User: The target is Mu-like prophage protein gp16, from Desulfovibrionaceae.

Target sequence: MRPESRKSLLAKIHIAKKDLGLDDASYRAVLERLTEHESAGDCTVPQLVRVVAYLRTLGWQEPAKKPSRRKPAVPGAAGYIDKMEALLAEAKRPWSYAGGIAKRMFGVEKLEWLTPEQARGVLAALSRDAARHGRPA

Starting binder sequence: SKRDSREFRRLKRAARSALRNNEPSSRISNIIRKMLRLSKGDSKKGDQAFDLGMRLLRKIEAAAAQ

Predicted complex (target, then binder):
Amino acid sequence: MRPESRKSLLAKIHIAKKDLGLDDASYRAVLERLTEHESAGDCTVPQLVRVVAYLRTLGWQEPAKKPSRRKPAVPGAAGYIDKMEALLAEAKRPWSYAGGIAKRMFGVEKLEWLTPEQARGVLAALSRDAARHGRPA
Amino acid sequence: SKRDSREFRRLKRAARSALRNNEPSSRISNIIRKMLRLSKGDSKKGDQAFDLGMRLLRKIEAAAAQ
């Protein structure tokens, strides 16, 4: 597995601190205990990986990434994804079109990260658009 | 404050019990976050909250290795 970049890890830590509502003192205490540094900027990549892992144990959930340009694999939702593919093909739209809908409706950055229920919602939006424009739904 | 110290100790006991009884990780995480806020940079309280967080992390990592 390719190691995550230093820049990406630092961004995650910044987001996680905010999302968890950690004040500066609490964050600094955790950082110093894990890494013996006062600033994340002074930490090695393995140390930053450990910081992210610890913040996840405190309840942090990662935000979604940008939508996929290829047909997504969504566990438990393959049927919905197949129907989306058919609607997109009929409308001559790329997968990024469905990705935009997912982001607007649910804040999900990648189609692969949709739950089956969210995938059903995106499919419904595509079906409504098809019906509105006289295309087969 | 004395009220904060009593609450910190109460949370520490609750977290230890939750870990021992394999209660949901989300519950234990919530307790630990409260402990961190109450530690207010106190080195001893910070150590205790940190240690509980590390115990939870090791438990999650061990379960994932199965």

Advisor: All structures and binding effects discussed here come from computation, and none is an experimental measurement.

User: Does S43N improve the binder's predicted affinity for the target?

Advisor: No, predicted affinity is steady. The binder's S43, in helix 3, hydrogen-bonds to the target's R33 through its backbone, and N43 does the same. A backbone bond needs no particular side chain, which probably explains the tolerance. The starting design remains the reference, the design each new change is made on and compared with.

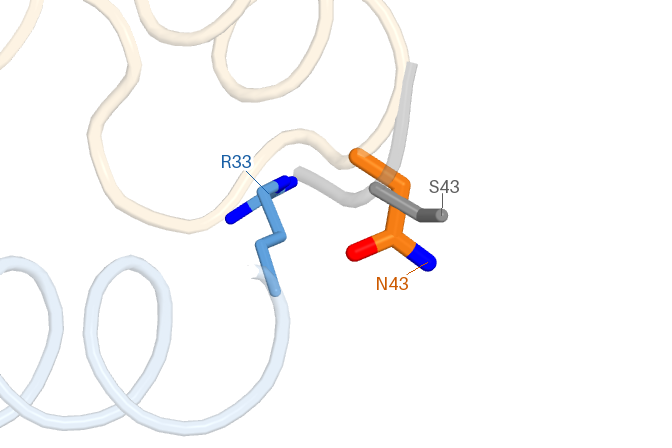
S43N beside the target's R33, with the old side chain in gray, the new one in orange and target residues in blue. Each close-up shows one of several predicted models, with close polar atoms joined by dashes; the description keeps to bonds found in a majority of the models.

User: In terms of modelled binding, is A49W an improvement or a regression?

Advisor: A large predicted regression. The binder's A49, in helix 3, only grazes the target's Y54, and with tryptophan there the model finds no reliable placement for the binder. A light contact need not mean spare room, and the large ring may simply not fit. A49 stays.

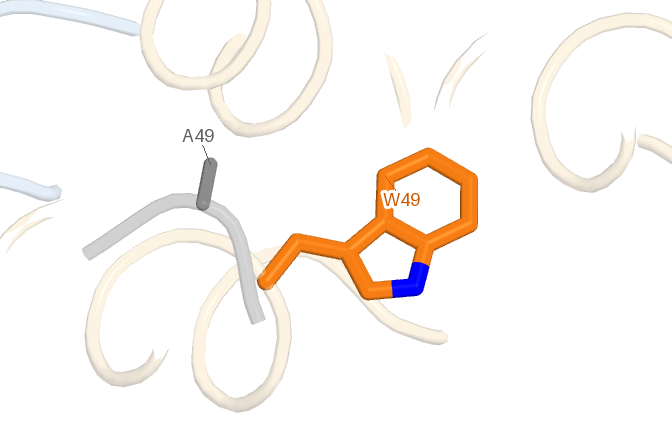
A49W laid onto the earlier design's pose, with no target residue close enough to be drawn.

User: After L57Q, how well is the binder expected to bind?

Advisor: Probably better than before. The binder's L57, in helix 3, lies against the target's A53, Y54 and T57, whereas Q57 keeps only T57. The binder's S29 also loses its hydrogen bond to the backbone of that threonine. A polar amide might suit a partly exposed spot, but the contacts do not explain the gain. The L57Q design becomes the reference.

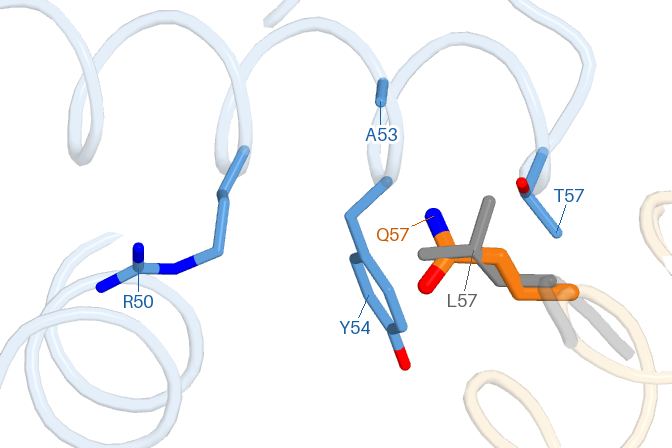
L57Q with the target's R50, A53, Y54 and T57.

User: Is predicted binding lower or higher after S29A?

Advisor: Neither; it is essentially the same. The binder's S29, in helix 2, rests against the target's L58, and so does alanine. The serine's hydrogen bond is already absent from the reference, so removing the hydroxyl seems to cost little. The change is not kept.

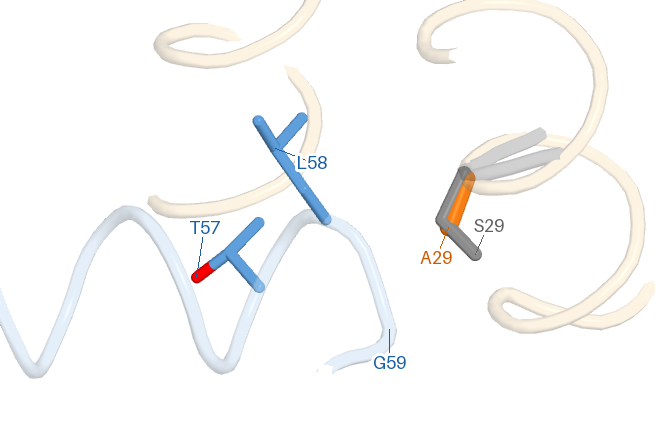
S29A with the target's T57, L58 and G59.

User: Does G41F improve the affinity?

Advisor: No, computed affinity holds level. G41 sits in the binder's loop between helices 2 and 3 and just brushes the target's A25. Phenylalanine makes fuller contact with A25, but covering so small a side chain from a loop apparently adds little. The reference keeps G41.

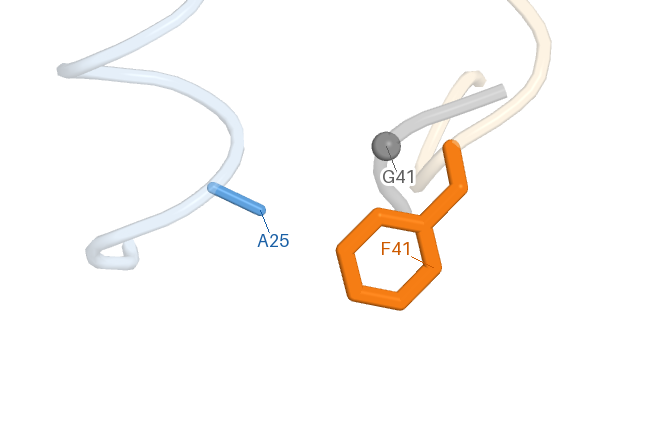
G41F with the target's A25.

User: Is the R33F variant of the binder an improvement or a regression?

Advisor: A severe regression in predicted binding. The binder's R33, in helix 2, lies along the target's L20 and L58 and hydrogen-bonds to the L58 backbone. Phenylalanine retains only L20, and a new contact between the binder's F50 and the target's V30 does not compensate. Arginine offers a long nonpolar stem with a hydrogen-bonding tip, and the ring probably replaces only part of that. R33 stays.

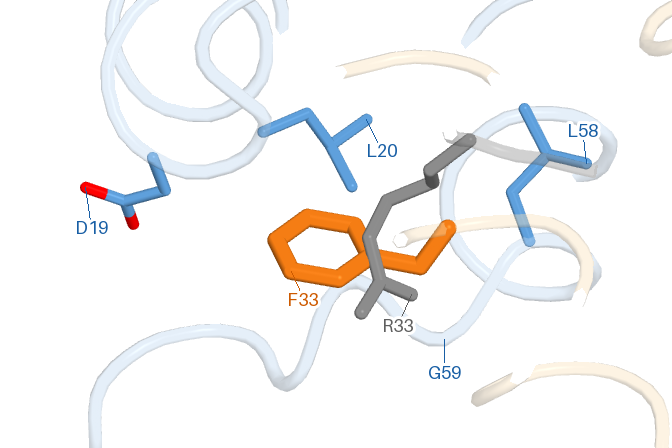
The binder's R33F change with the target's D19, L20, L58 and G59.

User: How well does the binder bind after S39G?

Advisor: Probably about as well as before, by the predictions. The binder's S39, in helix 2, has only a glancing contact with the target's S26, and glycine has no consistent contact at all. The neighboring binder residue K40 gains a salt bridge to the target's D23, without a net benefit. The reference is unchanged.

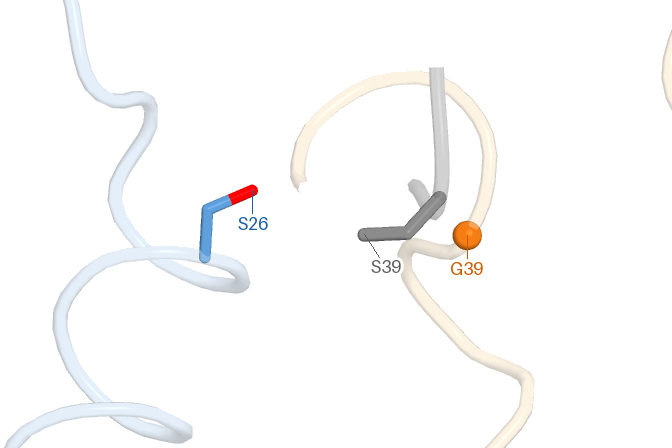
S39G with the target's S26.

User: Is binding lower or higher after F50Q?

Advisor: Much lower, in the model. The binder's F50, in helix 3, nestles against the target's R33, L34 and Y54, and its backbone hydrogen-bonds to Y54. Glutamine keeps only L34, and the binder shifts position.

Binder Q57 now meets the target's A53, but the backbone hydrogen bonds from binder L36 to target S26 and from binder S43 to target R33 disappear, as does the salt bridge from binder D47 to that arginine. This suggests that the broad, nonpolar ring anchors the whole arrangement. F50 is retained.

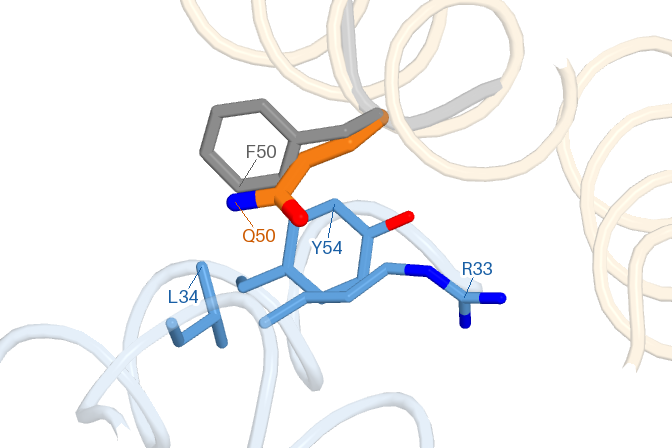
F50Q with the target's R33, L34 and Y54, the old binder laid onto the new pose.

User: Does G53Y improve the affinity?

Advisor: No, predicted affinity drops sharply. The binder's G53, in helix 3, skims the target's Y54 and T57, and the tyrosine variant has no dependable binding arrangement. Glycine lacks a side chain, so it may let the helix approach the target more closely than a ring could allow. G53 stays.

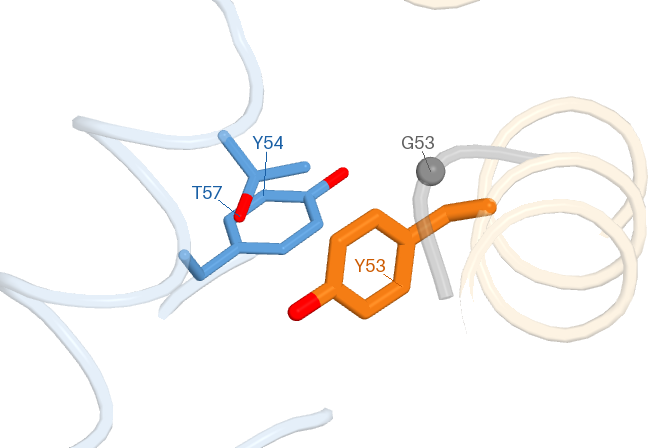
G53Y with the target's Y54 and T57.

User: Against the reference, is Q57D an improvement or a regression?

Advisor: A large regression in computed binding. The binder's Q57 leans on the target's T57, and aspartate keeps that contact while adding a hydrogen bond to it, so the contacts alone do not account for the loss. Aspartate is shorter, charged and less favorable in a helix, and any of these could outweigh the new bond. Q57 is kept.

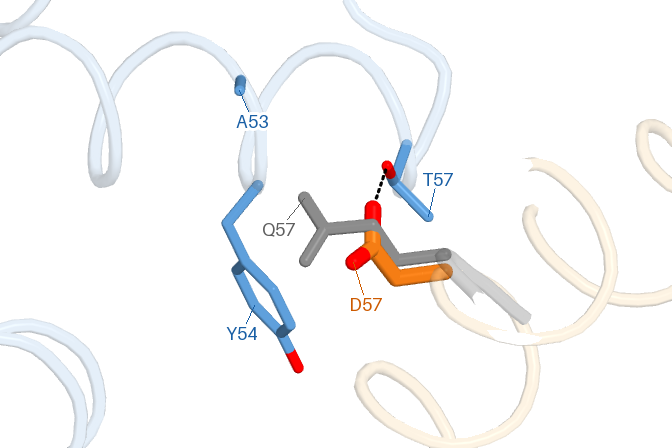
Q57D with the target's A53, Y54 and T57.

User: After G53A, how well does the binder bind?

Advisor: Probably far less well, the predictions say. Where the binder's glycine lightly meets the target's Y54 and T57, even a methyl group leaves the model unable to place the binder with confidence. Alanine normally stabilizes helices better than glycine, so together with G53Y this points to a lack of room. The glycine remains.

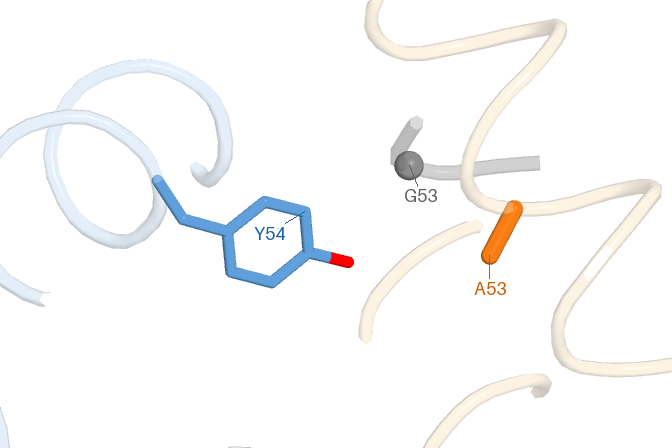
G53A with the target's Y54.

User: Is binding lower or higher after F50R?

Advisor: Predicted binding is far lower. The binder's F50 sits among the target's R33, L34 and Y54, and with arginine in its place no trustworthy complex emerges. A positive charge next to the target's R33 may be repelled. Since neutral glutamine also fares badly, though, losing the nonpolar ring is the likelier common cause. F50 stays.

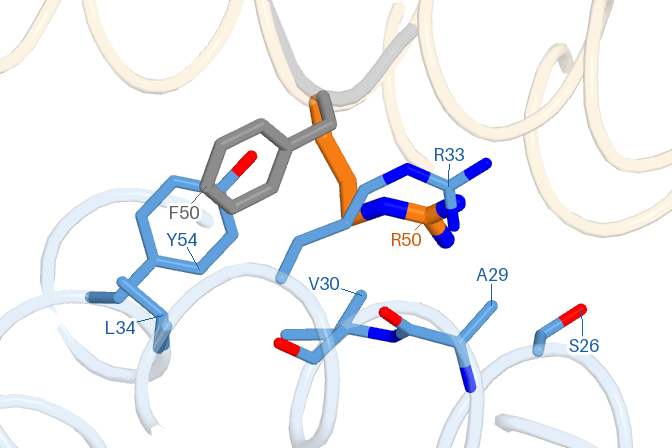
F50R laid onto the earlier design's pose, with the target's S26, A29, V30, R33, L34 and Y54.

User: Does Q57V improve the affinity?

Advisor: No, modelled affinity falls steeply. The binder's Q57 touches the target's T57, while the valine variant gives no convincing pose. Valine and aspartate are both short and less suited to helices than leucine or glutamine, so reach and helix preference may matter more here than polarity alone. The reference keeps Q57.

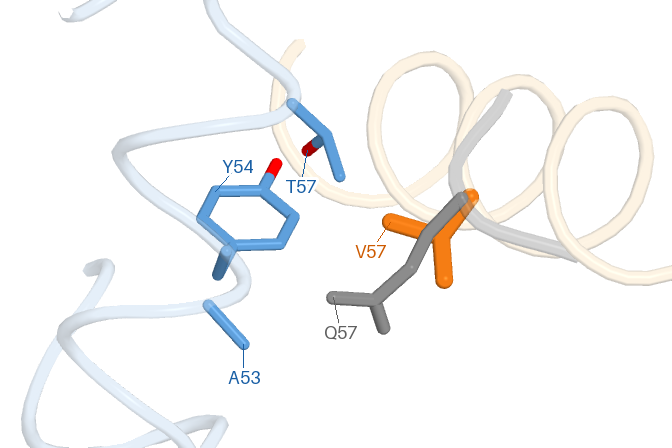
Q57V with the target's A53, Y54 and T57.

User: Is the binder's R33Q variant an improvement or a regression?

Advisor: A major regression in predicted binding. Glutamine preserves arginine's contact with the target's L58 and the hydrogen bond to its backbone, but no longer reaches the target's L20. Phenylalanine shows the opposite pattern and also fares badly. The position seems to need both leucines engaged, though arginine's charge may matter too. R33 is retained.

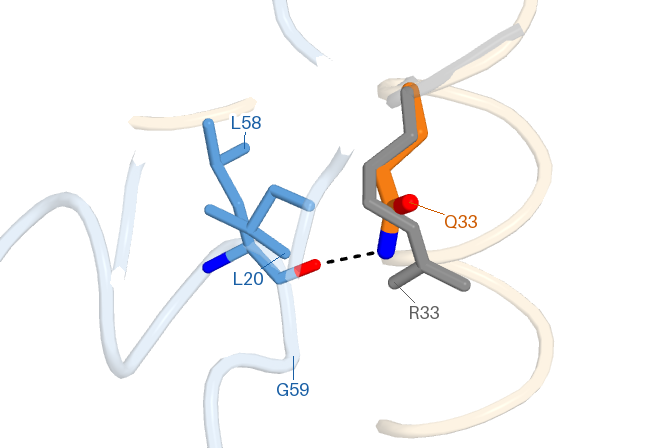
The binder's R33Q change with the target's L20, L58 and G59.

User: How well does the binder bind after G46E?

Advisor: Probably far better than before, according to the model. The binder's G46, in helix 3, makes only slight contact with the target's R33. Glutamate lies against the target's A29 and forms a salt bridge with R33, which also pairs with the binder's D47. The gain plausibly comes from filling open space and matching a positive charge, perhaps helped by a steadier helix. G46E joins L57Q in the new reference.

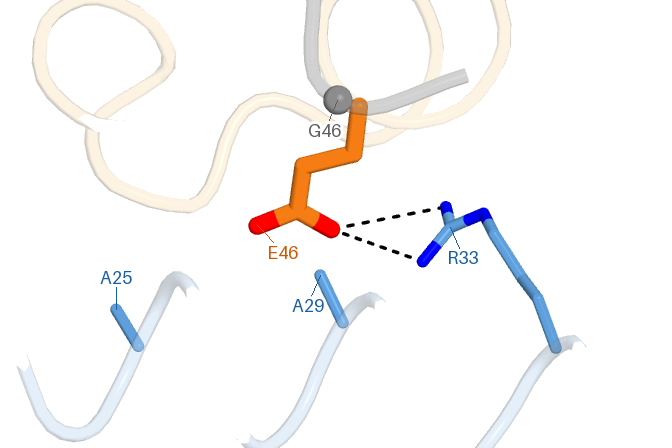
G46E with the target's A25, A29 and R33.

User: Is binding lower or higher after A49E?

Advisor: It is predicted to be much lower. Like alanine, glutamate at binder position 49 hardly meets the target's Y54, but the binder's F50 loses its backbone hydrogen bond to that tyrosine. Given the tryptophan result, larger side chains here may disturb the fit around Y54. A49 stays.

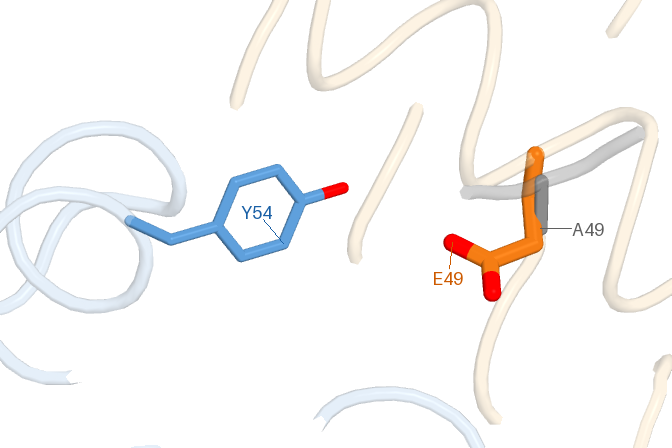
A49E with the target's Y54.

User: Does E46A improve the affinity?

Advisor: No, computed affinity drops heavily. Alanine gives up the salt bridge from the binder's E46 to the target's R33 and only brushes the target's A29. Binder S43 also loses its backbone hydrogen bond to that arginine, and a new salt bridge to it from binder D51 does not make up the difference. Alanine is good for helices, so glutamate's advantage probably lies mainly in its charge and reach. E46 is kept.

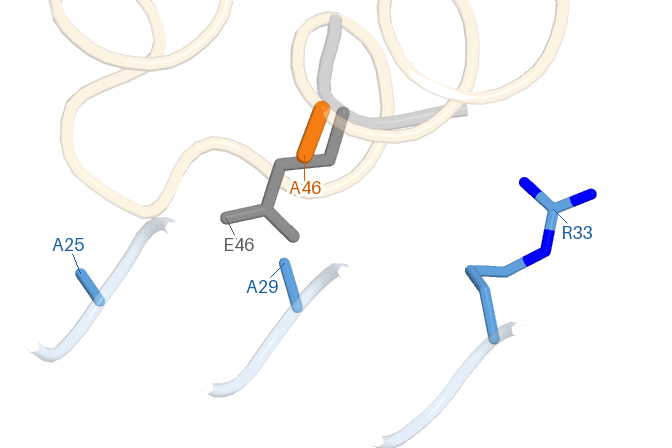
E46A with the target's A25, A29 and R33.

User: Which design comes out best overall?

Advisor: The one carrying L57Q and G46E. It is predicted to bind far better than the starting design, and its interface is modelled with confidence.

Final binder sequence: SKRDSREFRRLKRAARSALRNNEPSSRISNIIRKMLRLSKGDSKKEDQAFDLGMRLQRKIEAAAAQ

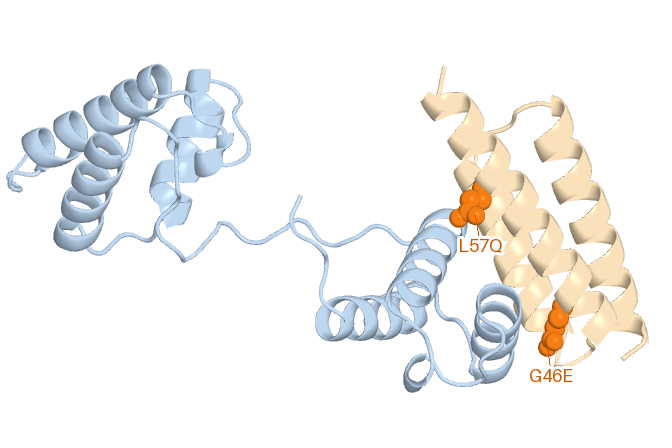
The whole final complex, with the target in pale blue, the binder in pale orange and the side chains that differ from the start as orange spheres.

User: What does this target want from a binder?

Advisor: The predictions favor a nonpolar aromatic ring at binder position 50, set against the target's R33, L34 and Y54. They favor glutamate at 46, lying over the target's A29 and joining binder D47 in pairing with the target's R33. At binder position 33 they favor arginine, which reaches the target's L20 while hydrogen-bonding to the L58 backbone. At 57, beside the target's T57, glutamine does best of the residues tried.

Binder I32, L36, M54 and L56 also touch the target, but like D47 they are never varied, so their preferences are unknown. Positions 29, 39, 41 and 43 each tolerate the change tried, with no predicted gain.

The predictions argue against adding a side chain at G53, enlarging A49, putting polar residues at 50, shortening E46, replacing the binder's R33, or using aspartate or valine at 57. A light contact can mark either an opening, as at 46, or an apparently tight fit, as at 49 and 53, and an extra contact does not by itself bring better predicted binding.